# Reshaping a two-helix binder against NusG

Picture a phenylalanine on a protein loop, its aromatic ring available to any partner that comes alongside. It belongs to our target, the actinomycete transcription termination/antitermination protein NusG. Every structure and binding effect we discuss is computed, and none is measured.

Here is the target: MRRAPGDWYVIHSYAGYENRVKANLENRTTSLNMEDYIFQVEVPMEDVTEIKNGQRKQVRRVRIPGYVLVRMDLTDESWGAVRHTPGVTGFVGHTHQPVPLSLDEVFSMLAPALAPAEPAKSSSSSKSEVKVVDFEVGETVTVMEGPFETLPATISEINADAQKLKVLVSIFGRETPVELSFADVSKI

And here is the starting binder, a 68-residue minibinder: GPEEERYRKLIYYYSVFERLYKELREEIEEAERRGEKVDPEDYDNLRKIFMEMIKLLIQIYDYEWRHQ

Predicted structure:
Amino acid sequence: MRRAPGDWYVIHSYAGYENRVKANLENRTTSLNMEDYIFQVEVPMEDVTEIKNGQRKQVRRVRIPGYVLVRMDLTDESWGAVRHTPGVTGFVGHTHQPVPLSLDEVFSMLAPALAPAEPAKSSSSSKSEVKVVDFEVGETVTVMEGPFETLPATISEINADAQKLKVLVSIFGRETPVELSFADVSKI
Amino acid sequence: GPEEERYRKLIYYYSVFERLYKELREEIEEAERRGEKVDPEDYDNLRKIFMEMIKLLIQIYDYEWRHQ
């Protein structure tokens, strides 16, 4: 699978305006001939059940209010097309001062997802290397992959039959329970 | 396969950060509603949590786009 062109950027919009911004930006892309620079606009959605008038209703709503994702090649012209789209308050860059993110910052954040696939693999794997490692509740381990990679985690529960751990990971100052497999952690 | 298992892990990890984001945002909004000064670090943490959600979401959308 080859990667789609462009880099992803995050833009702020007024809350409740996200789908309008998507439509407005798509229209502006066409009217300003920016199709070679602005490739994709996404508003993350979720399905939730609400109770209204005593009835359960399935409702589709914006997952991250106030934010729209744009896949684009960033130039002065494409930046202006996005920034001046009705409902856009700016690009994400700082908490209260939306400024465009540099391409280097965004690219380094996305680089693992954008790397070309390697054809070689020697998955010689025998995944048969089941580690017979005794974990103990209260023990600190290191997460080996994913968004928690290299973060220390404290084991809170062990499910040996399923080979799963419940660990507490400190994520930006908040202890958060996360379920990981034995293979996802390593003893310190 | 392995790519589909990674996709499922991405969705799970996104849900973890999404819960953190909603909780911290609610704490900040409640403090603002009461007229209390919010610690600037809380705004910065909210931004950091959001950026992790975006990194995961982009990988999720890239998988879905390739497999549509």
């Amino acid at each position: 699978m080859r990667r789609a062109p462009g880099d992803w950027y995050v833009i702020h919009s007024y809350a409740g305006y996200e789908n309008r911004v998507k439509a407005n930006l798509e229209n502006r892309t066409t009217s300003l001939n920016m199709e070679d620079y602005i490739f994709q606009v996404e508003v993350p959605m979720e399905d939730v059940t609400e109770i209204k008038n005593g009835q359960r209703k399935q409702v589709r709503r914006v997952r991250i209010p106030g934010y729209v994702l744009v896949r684009m090649d960033l130039t002065d012209e494409s930046w202006g097309a996005v920034r001046h789209t009705p409902g856009v308050t700016g690009f994400v860059g700082h908490t209260h001062q939306p400024v465009p993110l540099s391409l280097d910052e965004v690219f380094s954040m996305l680089a693992p997802a954008l790397a070309p696939a390697e054809p070689a693999k020697s998955s010689s794997s025998s995944k048969s290397e089941v580690k017979v490692v005794d974990f103990e509740v209260g023990e600190t381990v290191t997460v080996m992959e994913g968004p928690f990679e290299t973060l220390p985690a404290t084991i809170s529960e062990i499910n040996a039959d399923a080979q799963k751990l419940k660990v507490l990971v400190s994520i930006f100052g908040r202890e958060t329970p996360v379920e990981l497999s034995f293979a996802d952690v390593s003893k310190i | 396969g392995p790519e589909e298992e990674r996709y499922r892990k991405l969705i799970y990890y996104y849900s973890v950060f999404e819960r953190l984001y909603k909780e911290l945002r609610e704490e900040i909004e409640e403090a603002e509603r009461r007229g209390e000064k919010v610690d600037p670090e809380d705004y910065d943490n909210l931004r950091k949590i959001f950026m992790e959600m975006i990194k995961l979401l982009i990988q999720i959308y890239d998988y879905e786009w390739r497999h549509q």

That phenylalanine is target F172, and the binder's second helix rests against it. The first helix lies along target P147, F148 and R174. Each mutant is made from the best design so far, the current lead, and compared with it.

## K48E+M51I

K48E+M51I leaves predicted affinity about where it is. The new glutamate stays against target F172 and forms a salt bridge with target R63, while position 51 trades target M109 for R63. The pose shifts, but the new charge pair brings no net gain, so we keep the starting design.

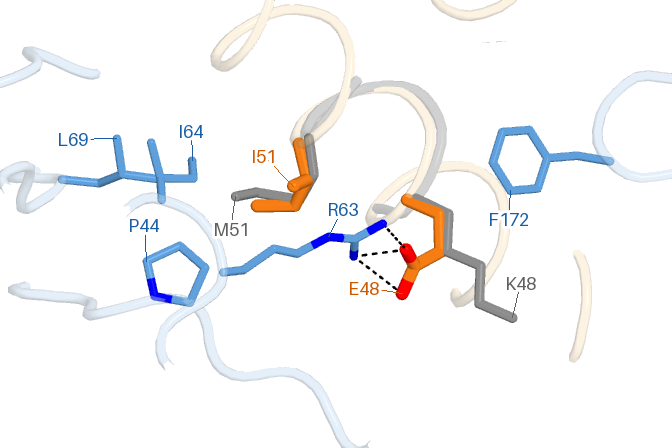
K48E+M51I near target R63 and F172, with the old binder laid onto the new pose, old side chains gray, new ones orange and target residues blue. These views use one predicted model apiece and draw its polar contacts as dashes; the text goes by what most predictions agree on, which may be fewer bonds.

## Q59L

With Q59L, computed affinity matches the current lead. The glutamine has no lasting contact, whereas leucine meets the hydrophobic target residues V106, F107 and L110. However, the pose moves and binder E23 loses its salt bridge to target R174, perhaps offsetting the gain. We keep the glutamine.

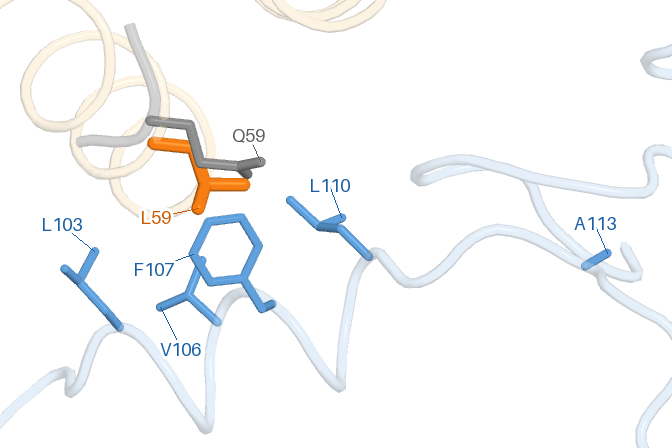
Q59L with target V106, F107 and L110.

## I58R

In the I58R mutant, predicted recognition of the target is better. Isoleucine sits against target W8. Arginine instead forms a salt bridge with target E46 and hydrogen-bonds to the backbone of target R63, despite that residue's positive charge.

The pose shifts too: binder Y21 now hydrogen-bonds to the backbone of target G93, and binder R25 and I28 reach target H94. The gain plausibly reflects both the polar anchor and this new seating. I58R becomes the current lead.

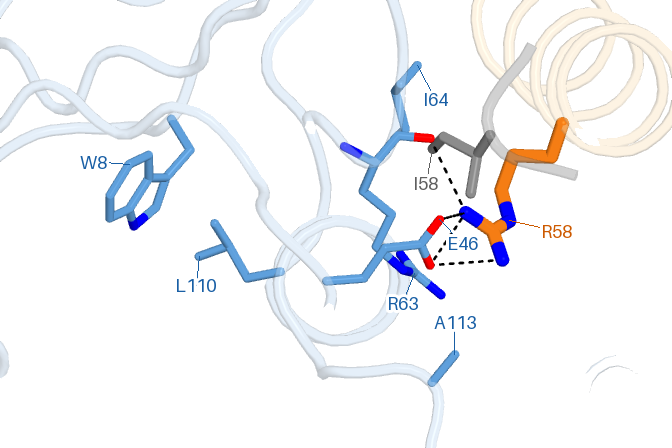
I58R with target W8, E46 and R63.

## E52M

E52M has little effect on predicted affinity. Glutamate lies against target F172, and methionine against target P147. Meanwhile binder V16 and F17 lose touch with target F148 and I171, respectively. This looks like an even exchange of packing, and we leave it behind.

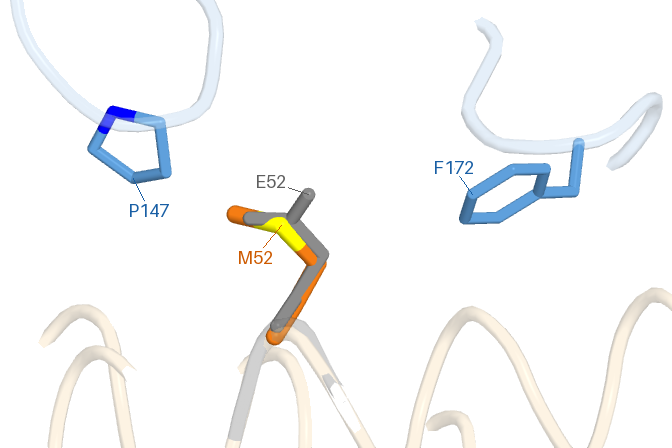
E52M with target P147 and F172.

## F50R+I54M

For F50R+I54M, modelled affinity falls far below the current lead. Binder F50 covers target V10, Y67 and V92, and binder I54 meets target I64 and Y67. Neither replacement holds a steady contact, the pose moves, and binder Y21 loses its hydrogen bond.

A long, charged arginine may suit this hydrophobic patch poorly, or methionine may lack isoleucine's fit. We cannot separate the two, and we discard both.

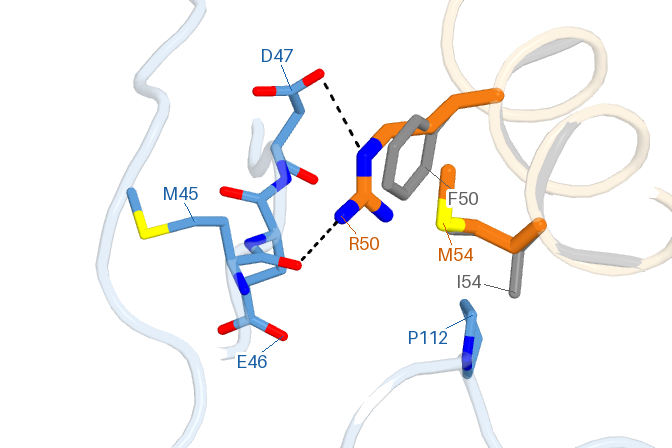
F50R+I54M near target M45, E46, D47 and P112, with the old binder laid onto the new pose.

## Y61F+W65R

In the Y61F+W65R mutant, predicted recognition is poorer. Phenylalanine keeps target P65 but swaps target R61 for E46 and R63. The larger change is at binder 65, where tryptophan spreads over target V48, V59 and R61, while arginine only grazes target A113. Losing that broad ring is a likely cost, though it is not tested alone. The current lead stays.

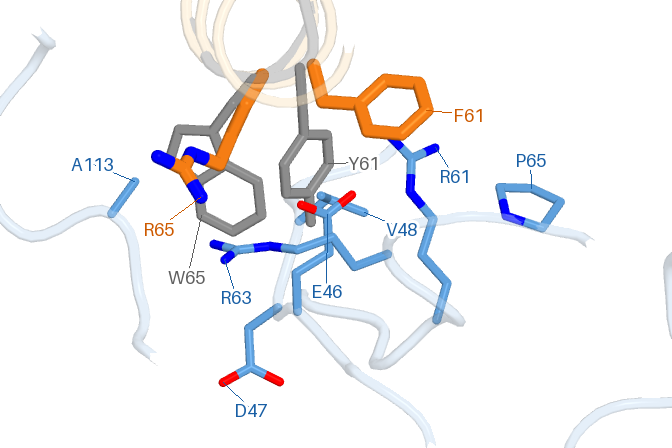
Y61F+W65R near target V48, R61, P65 and A113, with the old binder laid onto the new pose.

## E29Y+L57M

E29Y+L57M leaves predicted affinity essentially unchanged. Tyrosine stays against target H94 but gives up the glutamate's hydrogen bonds to target T95. Methionine keeps target Y67 and adds I64, and binder Y43 picks up target Q97. Extra packing may balance the lost polar contacts. Neither mutation goes forward.

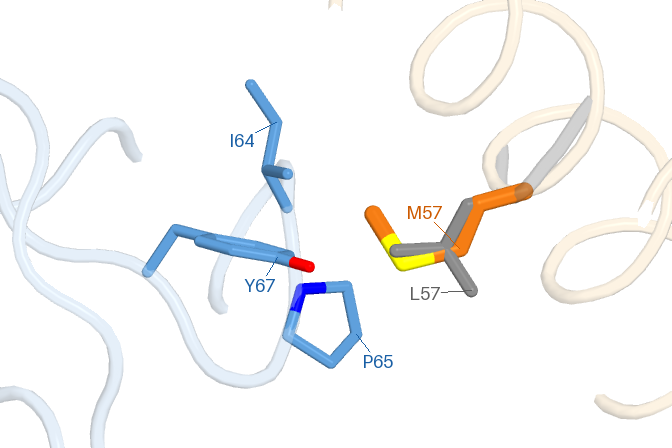
L57M with target I64, P65 and Y67.

## R25M+F50S

With R25M+F50S, computed affinity rises above the current lead. Methionine lies against target H94, as arginine does. Serine gives up the phenylalanine's packing on target V10, Y67 and V92, and only brushes V92 and G93.

So why a gain? Look at the neighbours: binder Y43 meets target Q97, binder L46 meets target H94, and binder R47 hydrogen-bonds to the backbone of target P100, although binder I28 and E29 leave H94. A small residue at 50 may let the second helix settle against this loop, but M25 could contribute as well. We carry both forward.

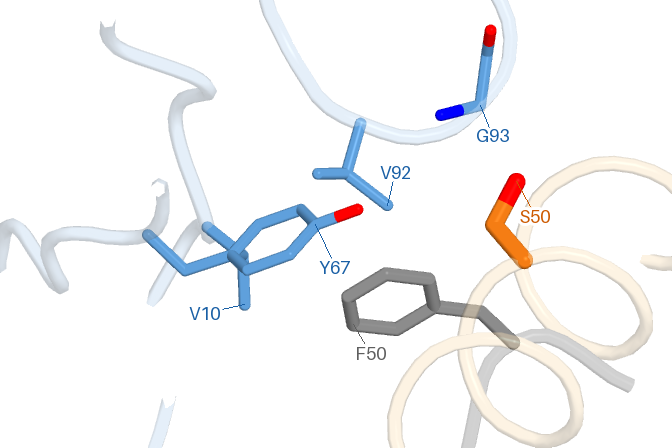
F50S with target V10, Y67, V92 and G93.

## Y43E+K48A

In the Y43E+K48A mutant, predicted recognition is much poorer. Tyrosine rests against target H94 and Q97, and glutamate leaves both for target V99. Alanine still touches target F172, as lysine does, but binder M51 and E52 lose target L101 and F172, respectively. Since position 48 tolerates glutamate in an earlier mutant, suspicion leans toward the missing tyrosine. We drop the pair.

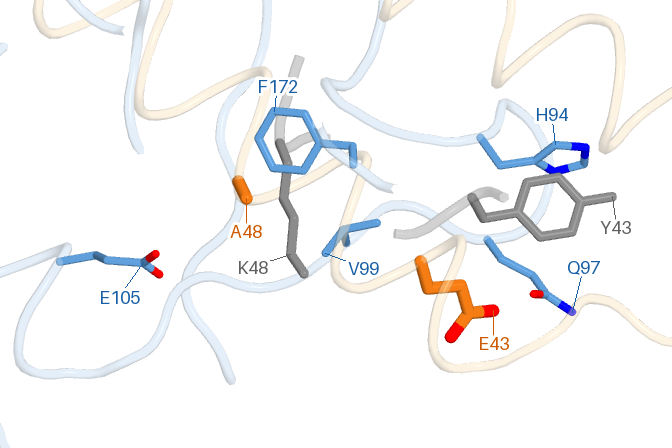
Y43E+K48A with target H94, Q97, V99 and F172.

## L20F+L24M

L20F+L24M makes little difference to predicted affinity. The phenylalanine keeps target I171 and R174 and exchanges T176 for F172, while binder E52 loses F172. Methionine, like leucine, hardly reaches target R174. There seems to be room for a ring at 20 but no reward, so the current lead holds.

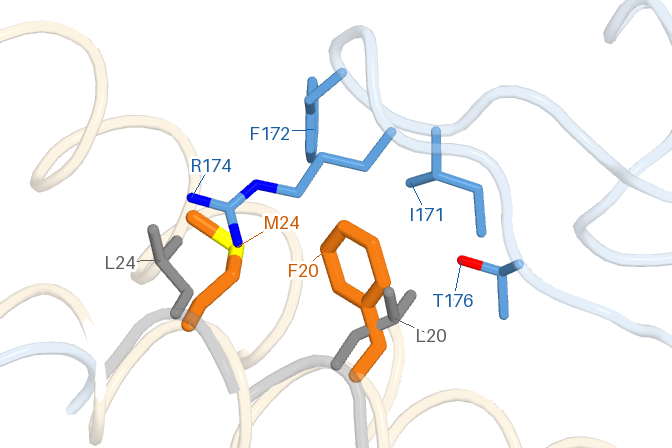
L20F+L24M with target I171, F172, R174 and T176.

## Y13L+Y43S

For Y13L+Y43S, modelled affinity drops far below the current lead. Leucine preserves the tyrosine's contacts with target P147 and F148, though binder V16 loses F148. Serine, in contrast, only skims target H94, Q97 and V99. Again a large loss accompanies removal of binder Y43, and again a second mutation clouds the cause. Neither is kept.

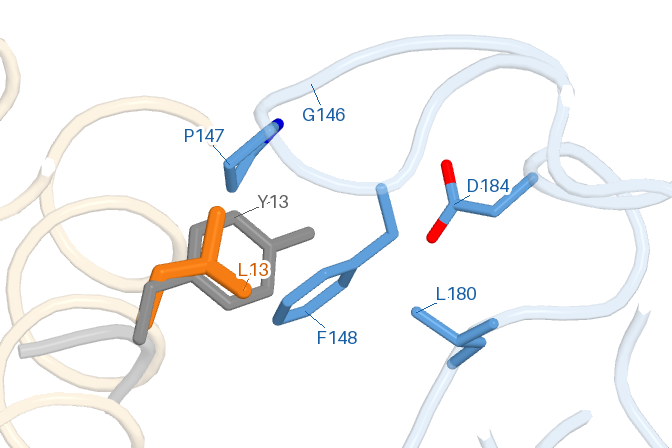
Y13L with target G146, P147 and F148.

## L24N+L57K

In the L24N+L57K mutant, predicted recognition is better. Where leucine 24 scarcely reaches target R174, asparagine hydrogen-bonds to it, as an amide oxygen is well suited to do. Position 57 only grazes target Y67, before and after. Binder L20 also moves from target I171 and T176 to F172.

The hydrogen bond is a tempting explanation, but replacing two little-used leucines with polar residues may matter in itself. The pair becomes the current lead.

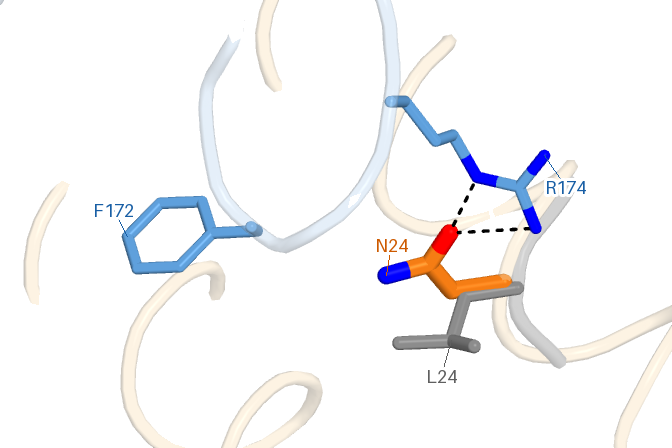
L24N with target F172 and R174.

## Y12F

Y12F leaves predicted affinity about as it is. Tyrosine hydrogen-bonds to the backbone of target E179. Phenylalanine loses that bond but lies against target V178 and E179, and binder V16 regains target F148. The hydroxyl appears dispensable, but with nothing gained we retain it.

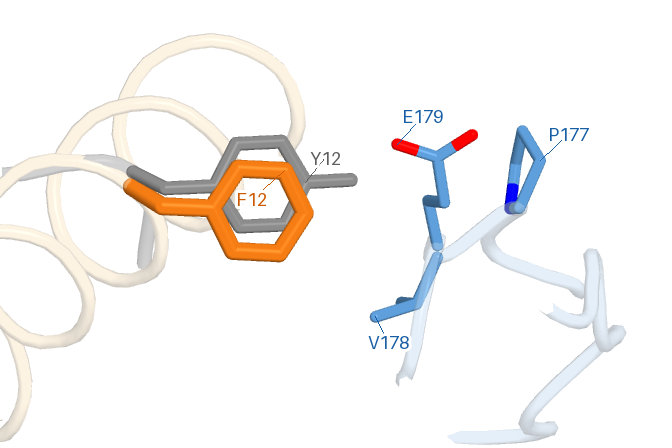
Y12F with target P177, V178 and E179.

## K9Y

With K9Y, computed affinity stays level with the current lead. A hydrogen bond from tyrosine replaces the lysine's salt bridge to target D184, so the charge pair seems to add little. We keep the lysine.

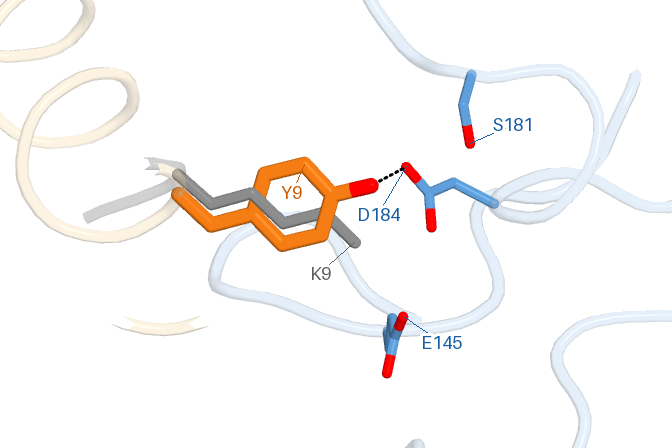
K9Y with target E145, S181 and D184.

## K9E+Y13H

In the K9E+Y13H mutant, predicted recognition is intact. Glutamate now faces target D184 with a like charge, histidine keeps target P147 and F148 but loses L180, and binder N24 loses its hydrogen bond to target R174. Binder V16 regains F148, but the contacts do not really explain why so much is tolerated. The current lead is unchanged.

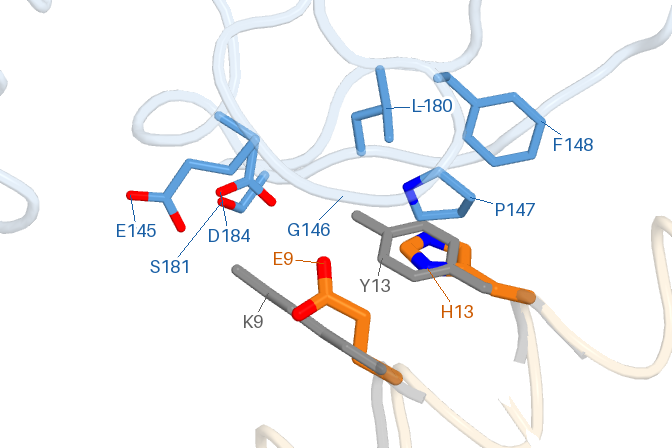
K9E+Y13H with target P147, F148, L180 and D184.

## I28V+Y43F

I28V+Y43F sharply weakens predicted affinity. Valine, like isoleucine, only brushes target H94. Phenylalanine loses the tyrosine's seat on target H94 and Q97, making just glancing contact with Q97 and V99. The pose shifts, binder L46 leaves H94, and binder R47 loses its hydrogen bond to target P100.

Although I28V could contribute, this suggests that a ring alone is not enough at 43. The hydroxyl may help position it, yet we see no hydrogen bond to confirm that. We discard both mutations.

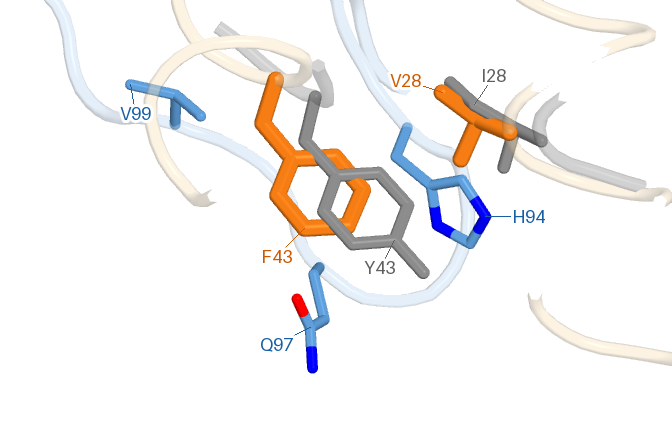
I28V+Y43F with target H94, Q97 and V99.

## Y13W

With Y13W, modelled affinity is comparable to the current lead. Tryptophan keeps target P147 and trades F148 and L180 for G146 and V178. Binder N24 again loses its hydrogen bond with no net penalty, which cautions us against crediting that bond too heavily. We keep the tyrosine.

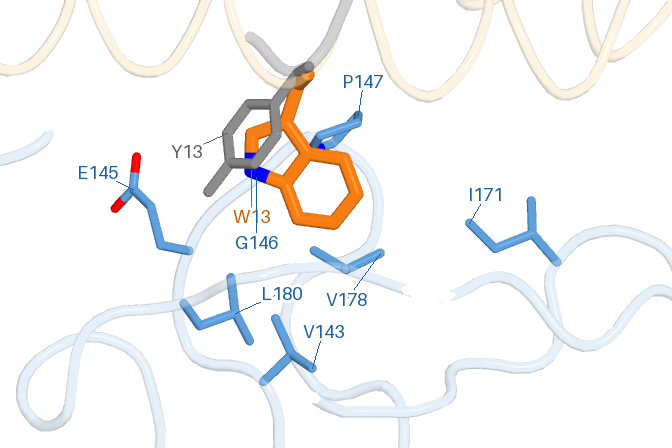
Y13W with target G146, P147, V178 and L180.

## What this target wants from a binder

Our best design carries L24N+R25M+F50S+L57K+I58R. It is predicted to bind far better than the start, with a confidently modelled interface.

Here is its sequence: GPEEERYRKLIYYYSVFERLYKENMEEIEEAERRGEKVDPEDYDNLRKISMEMIKLKRQIYDYEWRHQ

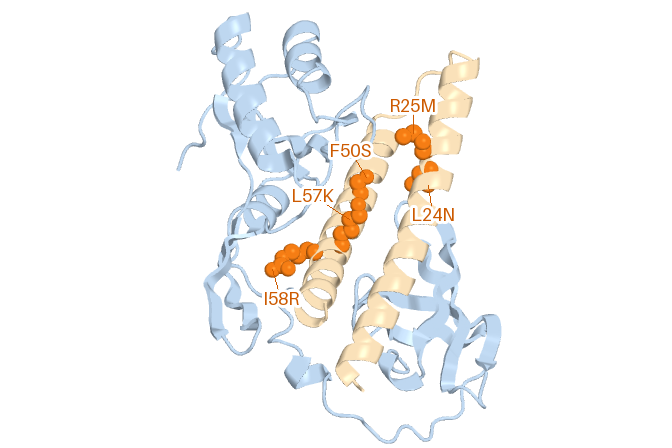
The final complex, with the target pale blue, the binder pale orange and side chains that differ from the start as orange spheres.

The predictions favor a binder seated against the target loop around G93, H94 and Q97. They favor tyrosine at binder 43: all three mutants that replace it fare far worse, though each carries a second mutation. Nearby, binder R47 bonds to target P100 and E105. Small, polar S50, adopted together with M25, hydrogen-bonds to the backbone of target G93 in the final model, as does binder Y21.

Farther along, the predictions favor arginine at binder 58, facing target E46 and the R63 backbone. It is the only gain we can assign to a single mutation. They also favor keeping hydrophobic I54 against target I64, Y67 and V92, the aromatic Y61 and W65 around target R61, and the polar pair N24 and K57.

And target F172, where we began? Binder L20, N45, K48 and I49 surround it, but none of the changes we try at 20, 48 or 52 brings a predicted gain. Binder 9, 12 and 13 also appear forgiving.

The predictions argue against replacing Y43, against F50R+I54M and against Y61F+W65R. They also suggest that an extra salt bridge or hydrophobic contact is worth little unless the rest of the binder stays well seated.